# Fitting a nanobody to a strand edge and an acidic helix

This site on a PqqD family protein posed a mixed chemical problem. A strand offered backbone hydrogen bonds, while a neighboring helix set acidic side chains among hydrophobic ones. Every structure and outcome here reflects a computer model's prediction, and none was measured in a laboratory.

Target sequence: MVSDPATIYPIRSEHVTWKALDGESVLLHLETGVYFSLNETGTAAWELFDGATPLAAVGEAICARFNVSAEQVRQDLFELTQTLQEEGLVEIHEDPATPPGTDRS

Starting nanobody: QVQLVESGGGLVQPGGSLRLSCVASGFRFPLITRVDMGWFRQAPGKEREGLSLIEMETGAVTSYSDSVKGRFTISRDNAKNTVYLQMNSLKPEDTAVYYCVAIVSTKNLSGLYWGQGTQVTVSS

Co-folded model of the target and the binder:
Amino acid sequence: MVSDPATIYPIRSEHVTWKALDGESVLLHLETGVYFSLNETGTAAWELFDGATPLAAVGEAICARFNVSAEQVRQDLFELTQTLQEEGLVEIHEDPATPPGTDRS
Amino acid sequence: QVQLVESGGGLVQPGGSLRLSCVASGFRFPLITRVDMGWFRQAPGKEREGLSLIEMETGAVTSYSDSVKGRFTISRDNAKNTVYLQMNSLKPEDTAVYYCVAIVSTKNLSGLYWGQGTQVTVSS
């Protein structure tokens, strides 16, 4: 997978239910039955994985919110998204999500 | 995917001993930072009860459930990705399905995995 954060759009899987509490979150993959948890930084990223926000913009939001270096955030987000994809918790699209009923091709 | 396979269950008389084993495989996470393994049990008609966890790298052990403290001992062999439960002075109320669990962590994400369980029956 080519990892250009400006060109990839993570989206939370429809097969995952989740709940945030006190800035952390619990995820349940409905098909595998496996539970996961995300710490505060991971939760902030997860909440932005809407299919319309490129990973680069997620990184900028994390930097602004948690006052951490851009290089550390970029590395952490690549690792997190790779792990989430491998566990079926997100899908990675190369185009932003299209609003329903819009077709301009 | 992480897989946990338990063994060592069976039928034993009250006062007897059993040793359970659980082998973990299938770690696919890049950059795993921590693995904890341990044991839960579920008796018929009862809620699942956590027994103890051990951090695989360090051997650090949590407190034990009061119902088993002093009788059960958790241990690990990290080279074999294996956790053990030594069960001594077994009582009929220890009859349950015993589940291995693993908590596999990266920097920002942790996963909780369960084995299929092994039956332990304590009766005369």

Numbering is sequential along each chain and follows no antibody scheme. Each trial modified the working design, the best variant so far, and mutations were carried forward only where stated.

## CDR3 along the target strand

In trial 1, the predicted interaction between the target and the p.Gly111Asp variant suffered badly. The binder's Gly111 had only grazed target Tyr35 and Phe36, and with aspartate the complex could not be modelled reliably. A side chain may have crowded this spot, and its charge may have repelled target Glu87.

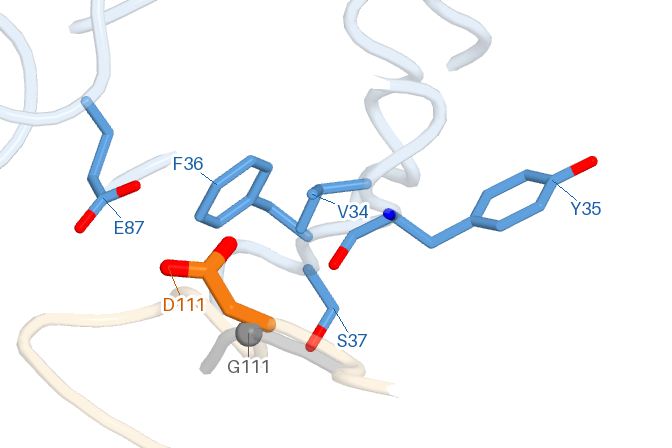
The p.Gly111Asp variant overlaid on the earlier pose, with the old residue gray, the new side chain orange, and target Val34, Tyr35, Phe36, Ser37 and Glu87 blue. Only one of the repeated predictions is pictured each time, with dashes for its possible hydrogen bonds; the text goes by what most predictions agree on, which may be fewer bonds.

Under p.Lys107Arg, in trial 2, predicted affinity hardly moved. Arginine preserved lysine's backbone hydrogen bond to target Asn39 and its packing and salt bridge with target Asp76. It also paired with target Glu79, but surface salt bridges often barely repay the cost of shedding water.

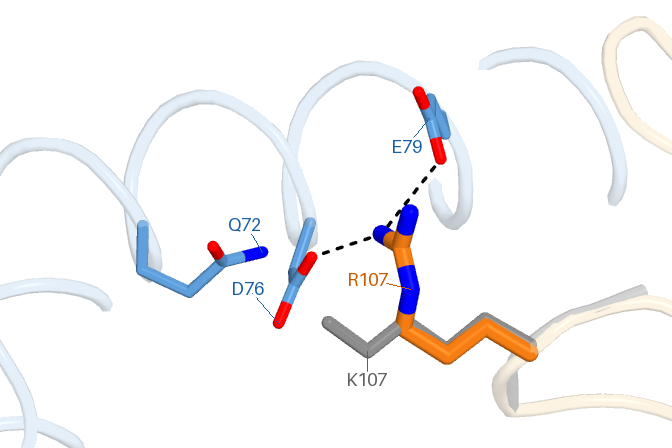
The p.Lys107Arg mutation with target Gln72, Asp76 and Glu79.

## CDR1 against the helix

When trial 3 introduced p.Leu31Tyr, predicted binding went up. Leucine had rested against target Glu79. Tyrosine kept that contact and added packing and a hydrogen bond with target Gln82, so its longer, hydroxyl-tipped side chain probably suited this polar surface better. The mutation entered the working design.

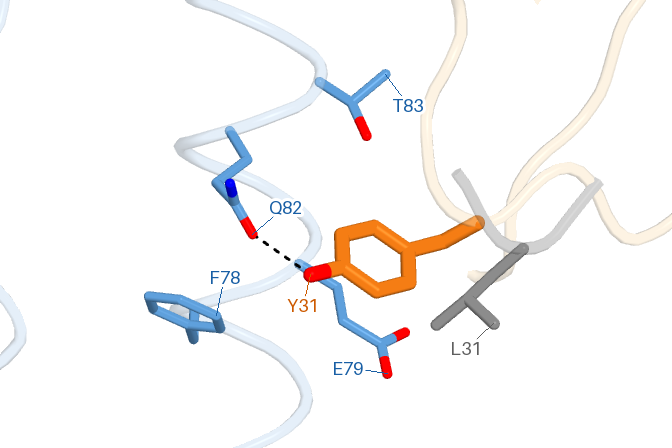
The p.Leu31Tyr mutation with target Phe78, Glu79, Gln82 and Thr83.

Trial 4 set p.Phe29Gly against the working design, and predicted binding was roughly tied. Phenylalanine had lain against target Thr83 and Glu87, whereas glycine merely brushed target Glu86. The ring apparently contributed little overall: a visible contact need not be a valuable one.

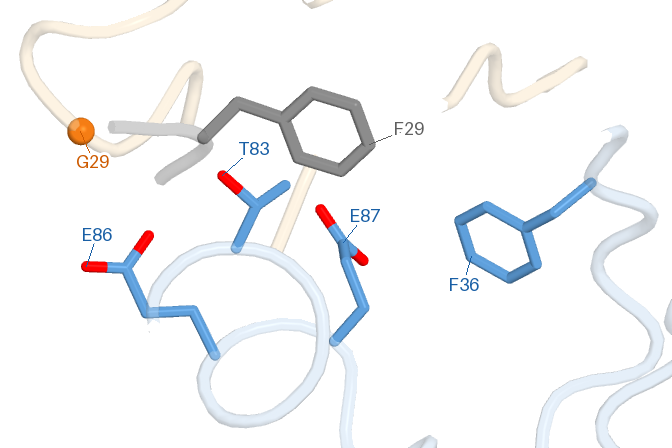
The p.Phe29Gly mutation with target Phe36, Thr83, Glu86 and Glu87.

## CDR3 around the strand's aromatic residues

Trial 5 made p.Tyr113Phe, and modelled binding held steady. Removing the hydroxyl cost a hydrogen bond to target Glu87, but the ring stayed against target Val34 and also met target Phe36. Either the bond mattered little or the new packing offset its loss.

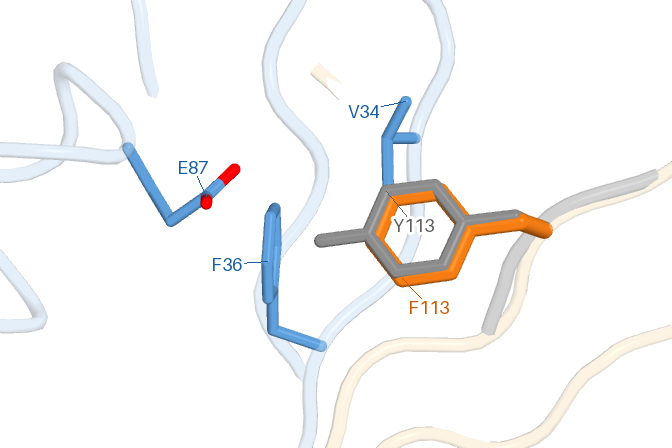
The p.Tyr113Phe mutation with target Val34, Phe36 and Glu87.

In trial 6, the predicted interaction between the target and the p.Leu112Tyr variant benefited. Leucine had offered only backbone pairing with target Tyr35. Tyrosine retained this, lay across target Tyr35, Phe36 and Ser37, and hydrogen-bonded to that serine. A side chain with a polar end may have suited the strand better than leucine did. The working design kept Tyr112.

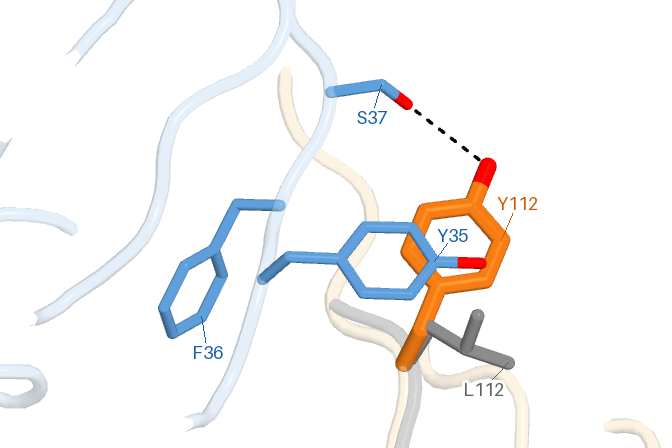
The p.Leu112Tyr mutation with target Tyr35, Phe36 and Ser37.

Under p.Gly111Gln, in trial 7, computed affinity moved downward. Where glycine had made glancing contact, glutamine pressed against target Phe36 and Glu87, and the binder's Phe29 lost its packing with target Thr83. Because glutamine is neutral, bulk itself seemed to be a problem here.

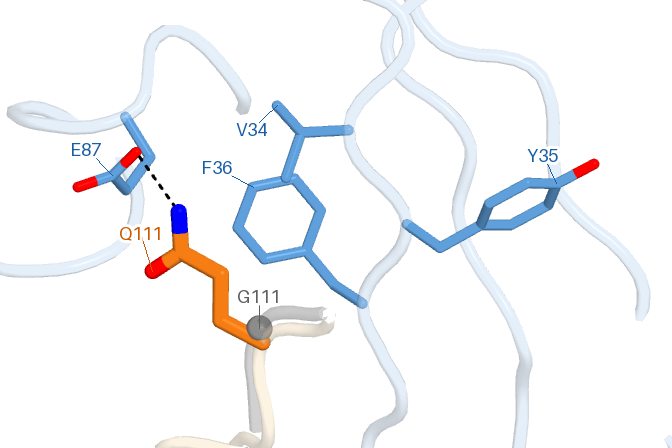
The p.Gly111Gln mutation with target Val34, Tyr35, Phe36 and Glu87.

When trial 8 introduced p.Tyr113Lys, predicted binding went down. Lysine still met target Val34 and replaced the hydrogen bond to target Glu87 with a salt bridge. Since phenylalanine had been tolerated, the likely loss was the aromatic ring, whose rigid face a flexible, charged chain could not reproduce.

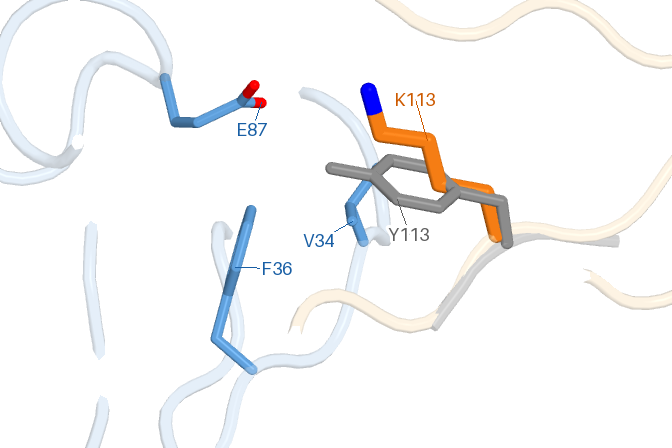
The p.Tyr113Lys mutation with target Val34, Phe36 and Glu87.

## Both loops where strand meets helix

Trial 9 set the combination of p.Arg28Thr, p.Phe29Trp and p.Pro30Lys against the working design, and the advantage in predicted binding went to the variant. In CDR1, Thr28 hydrogen-bonded to target Glu86, which arginine had scarcely reached. Trp29 kept phenylalanine's packing with target Thr83 and Glu87, extended to target Phe36, and hydrogen-bonded to Glu87. Lys30, like the proline before it, only skimmed the helix.

Tryptophan's broad ring and NH donor plausibly matched this partly hydrophobic, partly acidic patch, but no mutation was tested alone. All three were carried forward.

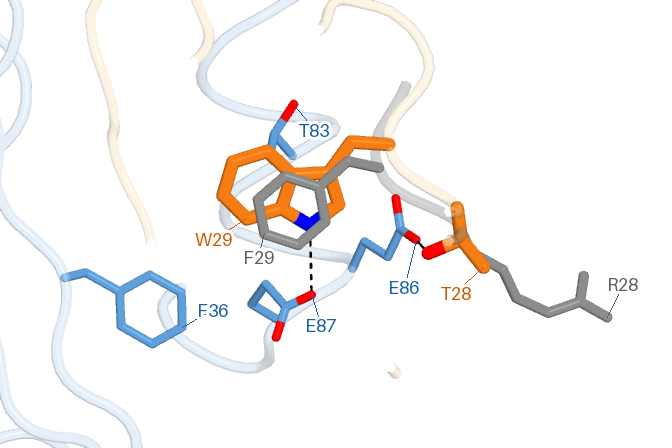
The p.Phe29Trp and p.Arg28Thr mutations with target Phe36, Thr83, Glu86 and Glu87.

Trial 10 combined p.Asn108His, p.Tyr112Ser and p.Tyr113Lys in CDR3, and modelled binding deteriorated sharply. His108 kept asparagine's contacts with target Asn39, added packing with target Thr41 and Asp76, and hydrogen-bonded to the latter. Ser112 retained only backbone pairing with target Tyr35, and Lys113 nearly lost target Val34. Removing neighboring rings together may have been costly, although the individual effects could not be separated.

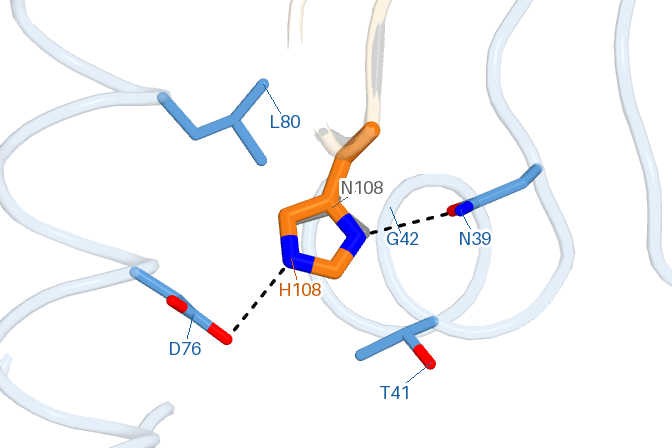
The p.Asn108His mutation with target Asn39, Thr41, Gly42, Asp76 and Leu80.

In trial 11, the predicted interaction between the target and the p.Gly111Glu variant suffered greatly. Unlike glycine, glutamate packed against target Val34 and Phe36, bringing its charge near target Glu87. The binder's Tyr113 lost target Val34, while its Trp114 gained contact with target Tyr35. Both acids caused larger setbacks here than glutamine, suggesting repulsion on top of crowding.

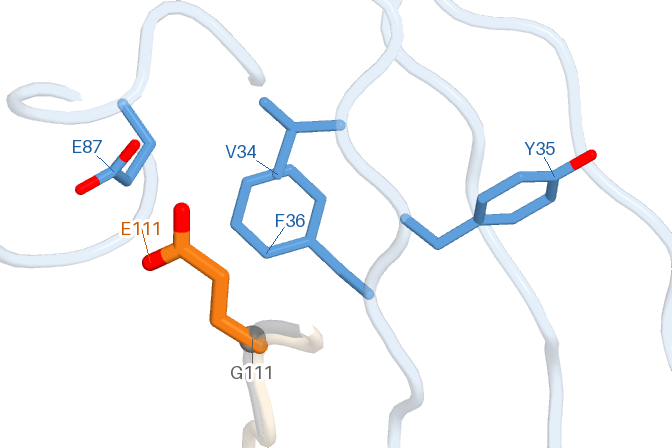
The p.Gly111Glu mutation with target Val34, Tyr35, Phe36 and Glu87.

Under p.Trp29Arg, in trial 12, predicted affinity moved downward. Tryptophan's contacts with target Phe36, Thr83 and Glu87 vanished, and arginine found no lasting partner despite the nearby acids. Packing of binder Tyr31 with target Gln82 and a hydrogen bond from binder Tyr113 to target Glu87 appeared but did not compensate. Tryptophan seemed to supply something that the dispensable phenylalanine had not.

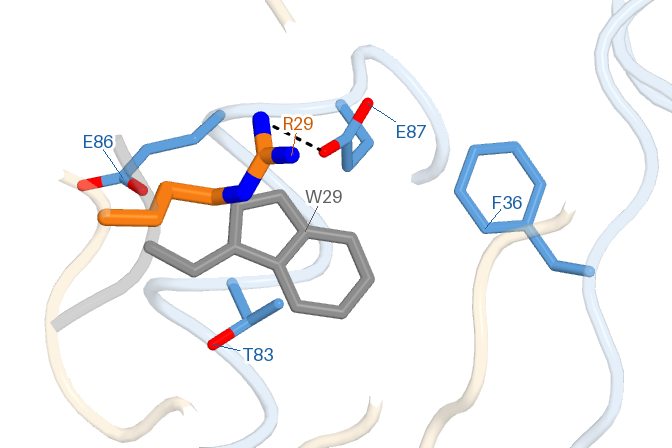
The p.Trp29Arg mutation with target Phe36, Thr83, Glu86 and Glu87.

## The backbone pairing and the periphery

When trial 13 introduced p.Asn108Asp, predicted binding essentially stayed put. Aspartate preserved asparagine's backbone pairing, hydrogen bonding and packing with target Asn39. Its charge lay near target Asp76 without an evident penalty, which the contacts did not explain.

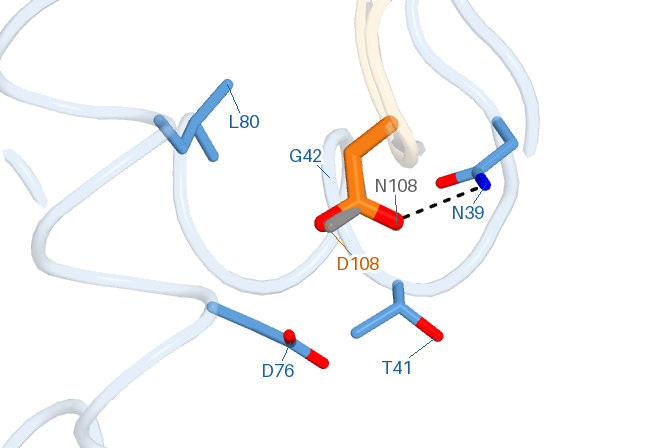
The p.Asn108Asp mutation with target Asn39, Thr41 and Asp76.

Trial 14 set p.Thr33Val in CDR1, together with p.Glu57Lys and p.Val61Ile in CDR2, against the working design, and computed binding was about even. None of these positions made persistent contact with the target before or after, which probably explained the tie.

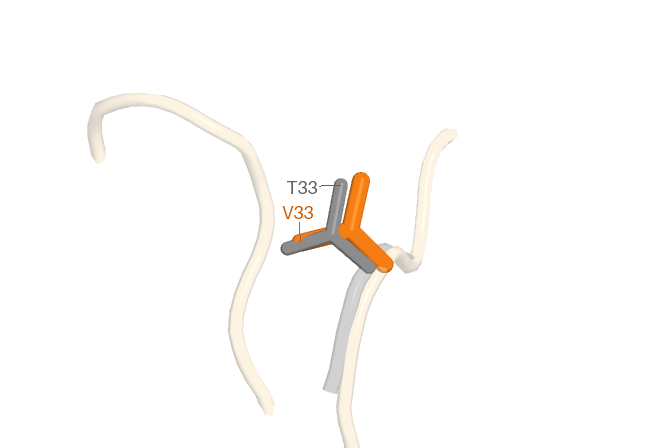
The p.Thr33Val mutation, with no target residue near enough to be drawn.

Trial 15 made p.Tyr112Glu, and modelled binding held steady. Backbone pairing with target Tyr35 survived, while the ring's packing and the hydrogen bond to target Ser37 disappeared. Those contacts therefore could not fully explain tyrosine's earlier advantage over leucine. A preference for polarity remained possible.

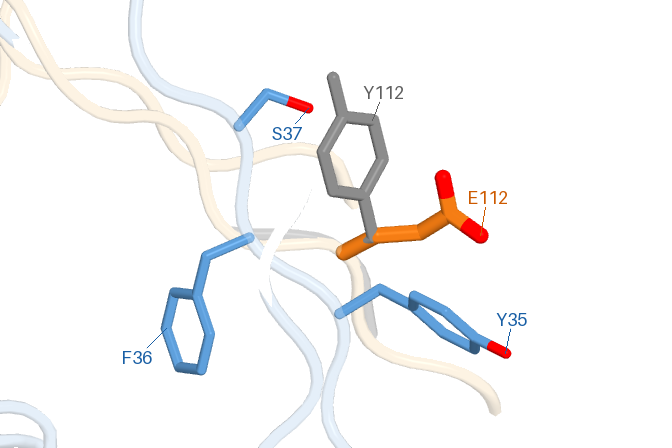
The p.Tyr112Glu mutation with target Tyr35, Phe36 and Ser37.

In trial 16, the predicted interaction between the target and the p.Asn108Gln variant was largely unaffected. Glutamine kept the backbone pairing and packing with target Asn39, moved its side-chain hydrogen bond to target Thr41, and reached target Gly42 and Leu80. The backbone seemed to matter more here than the side chain's partners.

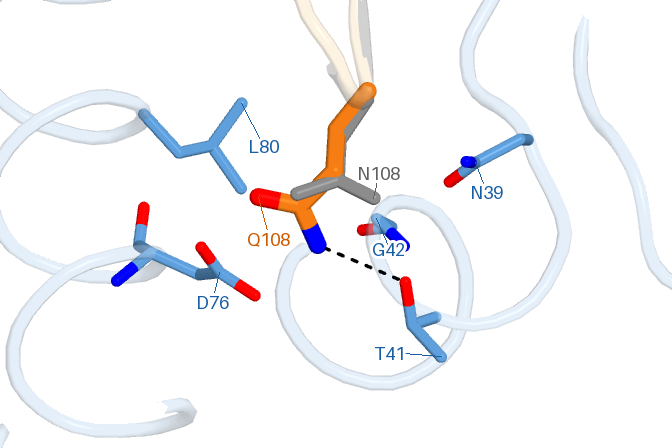
The p.Asn108Gln mutation with target Asn39, Thr41, Gly42 and Leu80.

## The interface as a whole

The best design came from trial 9 and carried p.Arg28Thr, p.Phe29Trp, p.Pro30Lys, p.Leu31Tyr and p.Leu112Tyr. Its interface was modelled with confidence, and its predicted binding was far better than that of the start.

Final nanobody: QVQLVESGGGLVQPGGSLRLSCVASGFTWKYITRVDMGWFRQAPGKEREGLSLIEMETGAVTSYSDSVKGRFTISRDNAKNTVYLQMNSLKPEDTAVYYCVAIVSTKNLSGYYWGQGTQVTVSS

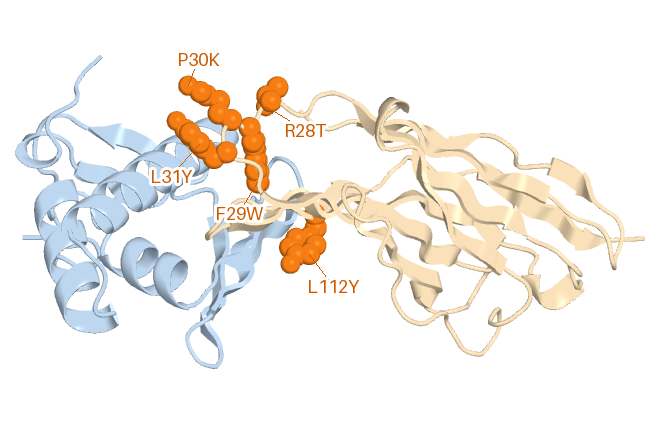
The final complex, with the target pale blue, the binder pale orange, and side chains that differ from the start as orange spheres.

The predictions favored a CDR3 whose backbone at positions 108, 110 and 112 paired with target Asn39, Ser37 and Tyr35, respectively. On the binder, they favored lysine or arginine at 107, glycine at 111, tyrosine or glutamate at 112, and an aromatic ring at 113, while asparagine, aspartate and glutamine served similarly at 108. Binder Leu109 nestled against target Phe36, Leu38, Thr83 and Leu84, but was never varied.

Against the helix, the predictions favored binder Tyr31 and Trp29, the latter introduced alongside Thr28 and Lys30. They argued against a side chain at binder position 111, especially an acidic one, and against trading the rings at 29 or 113 for positive charges, however acidic the nearby target surface.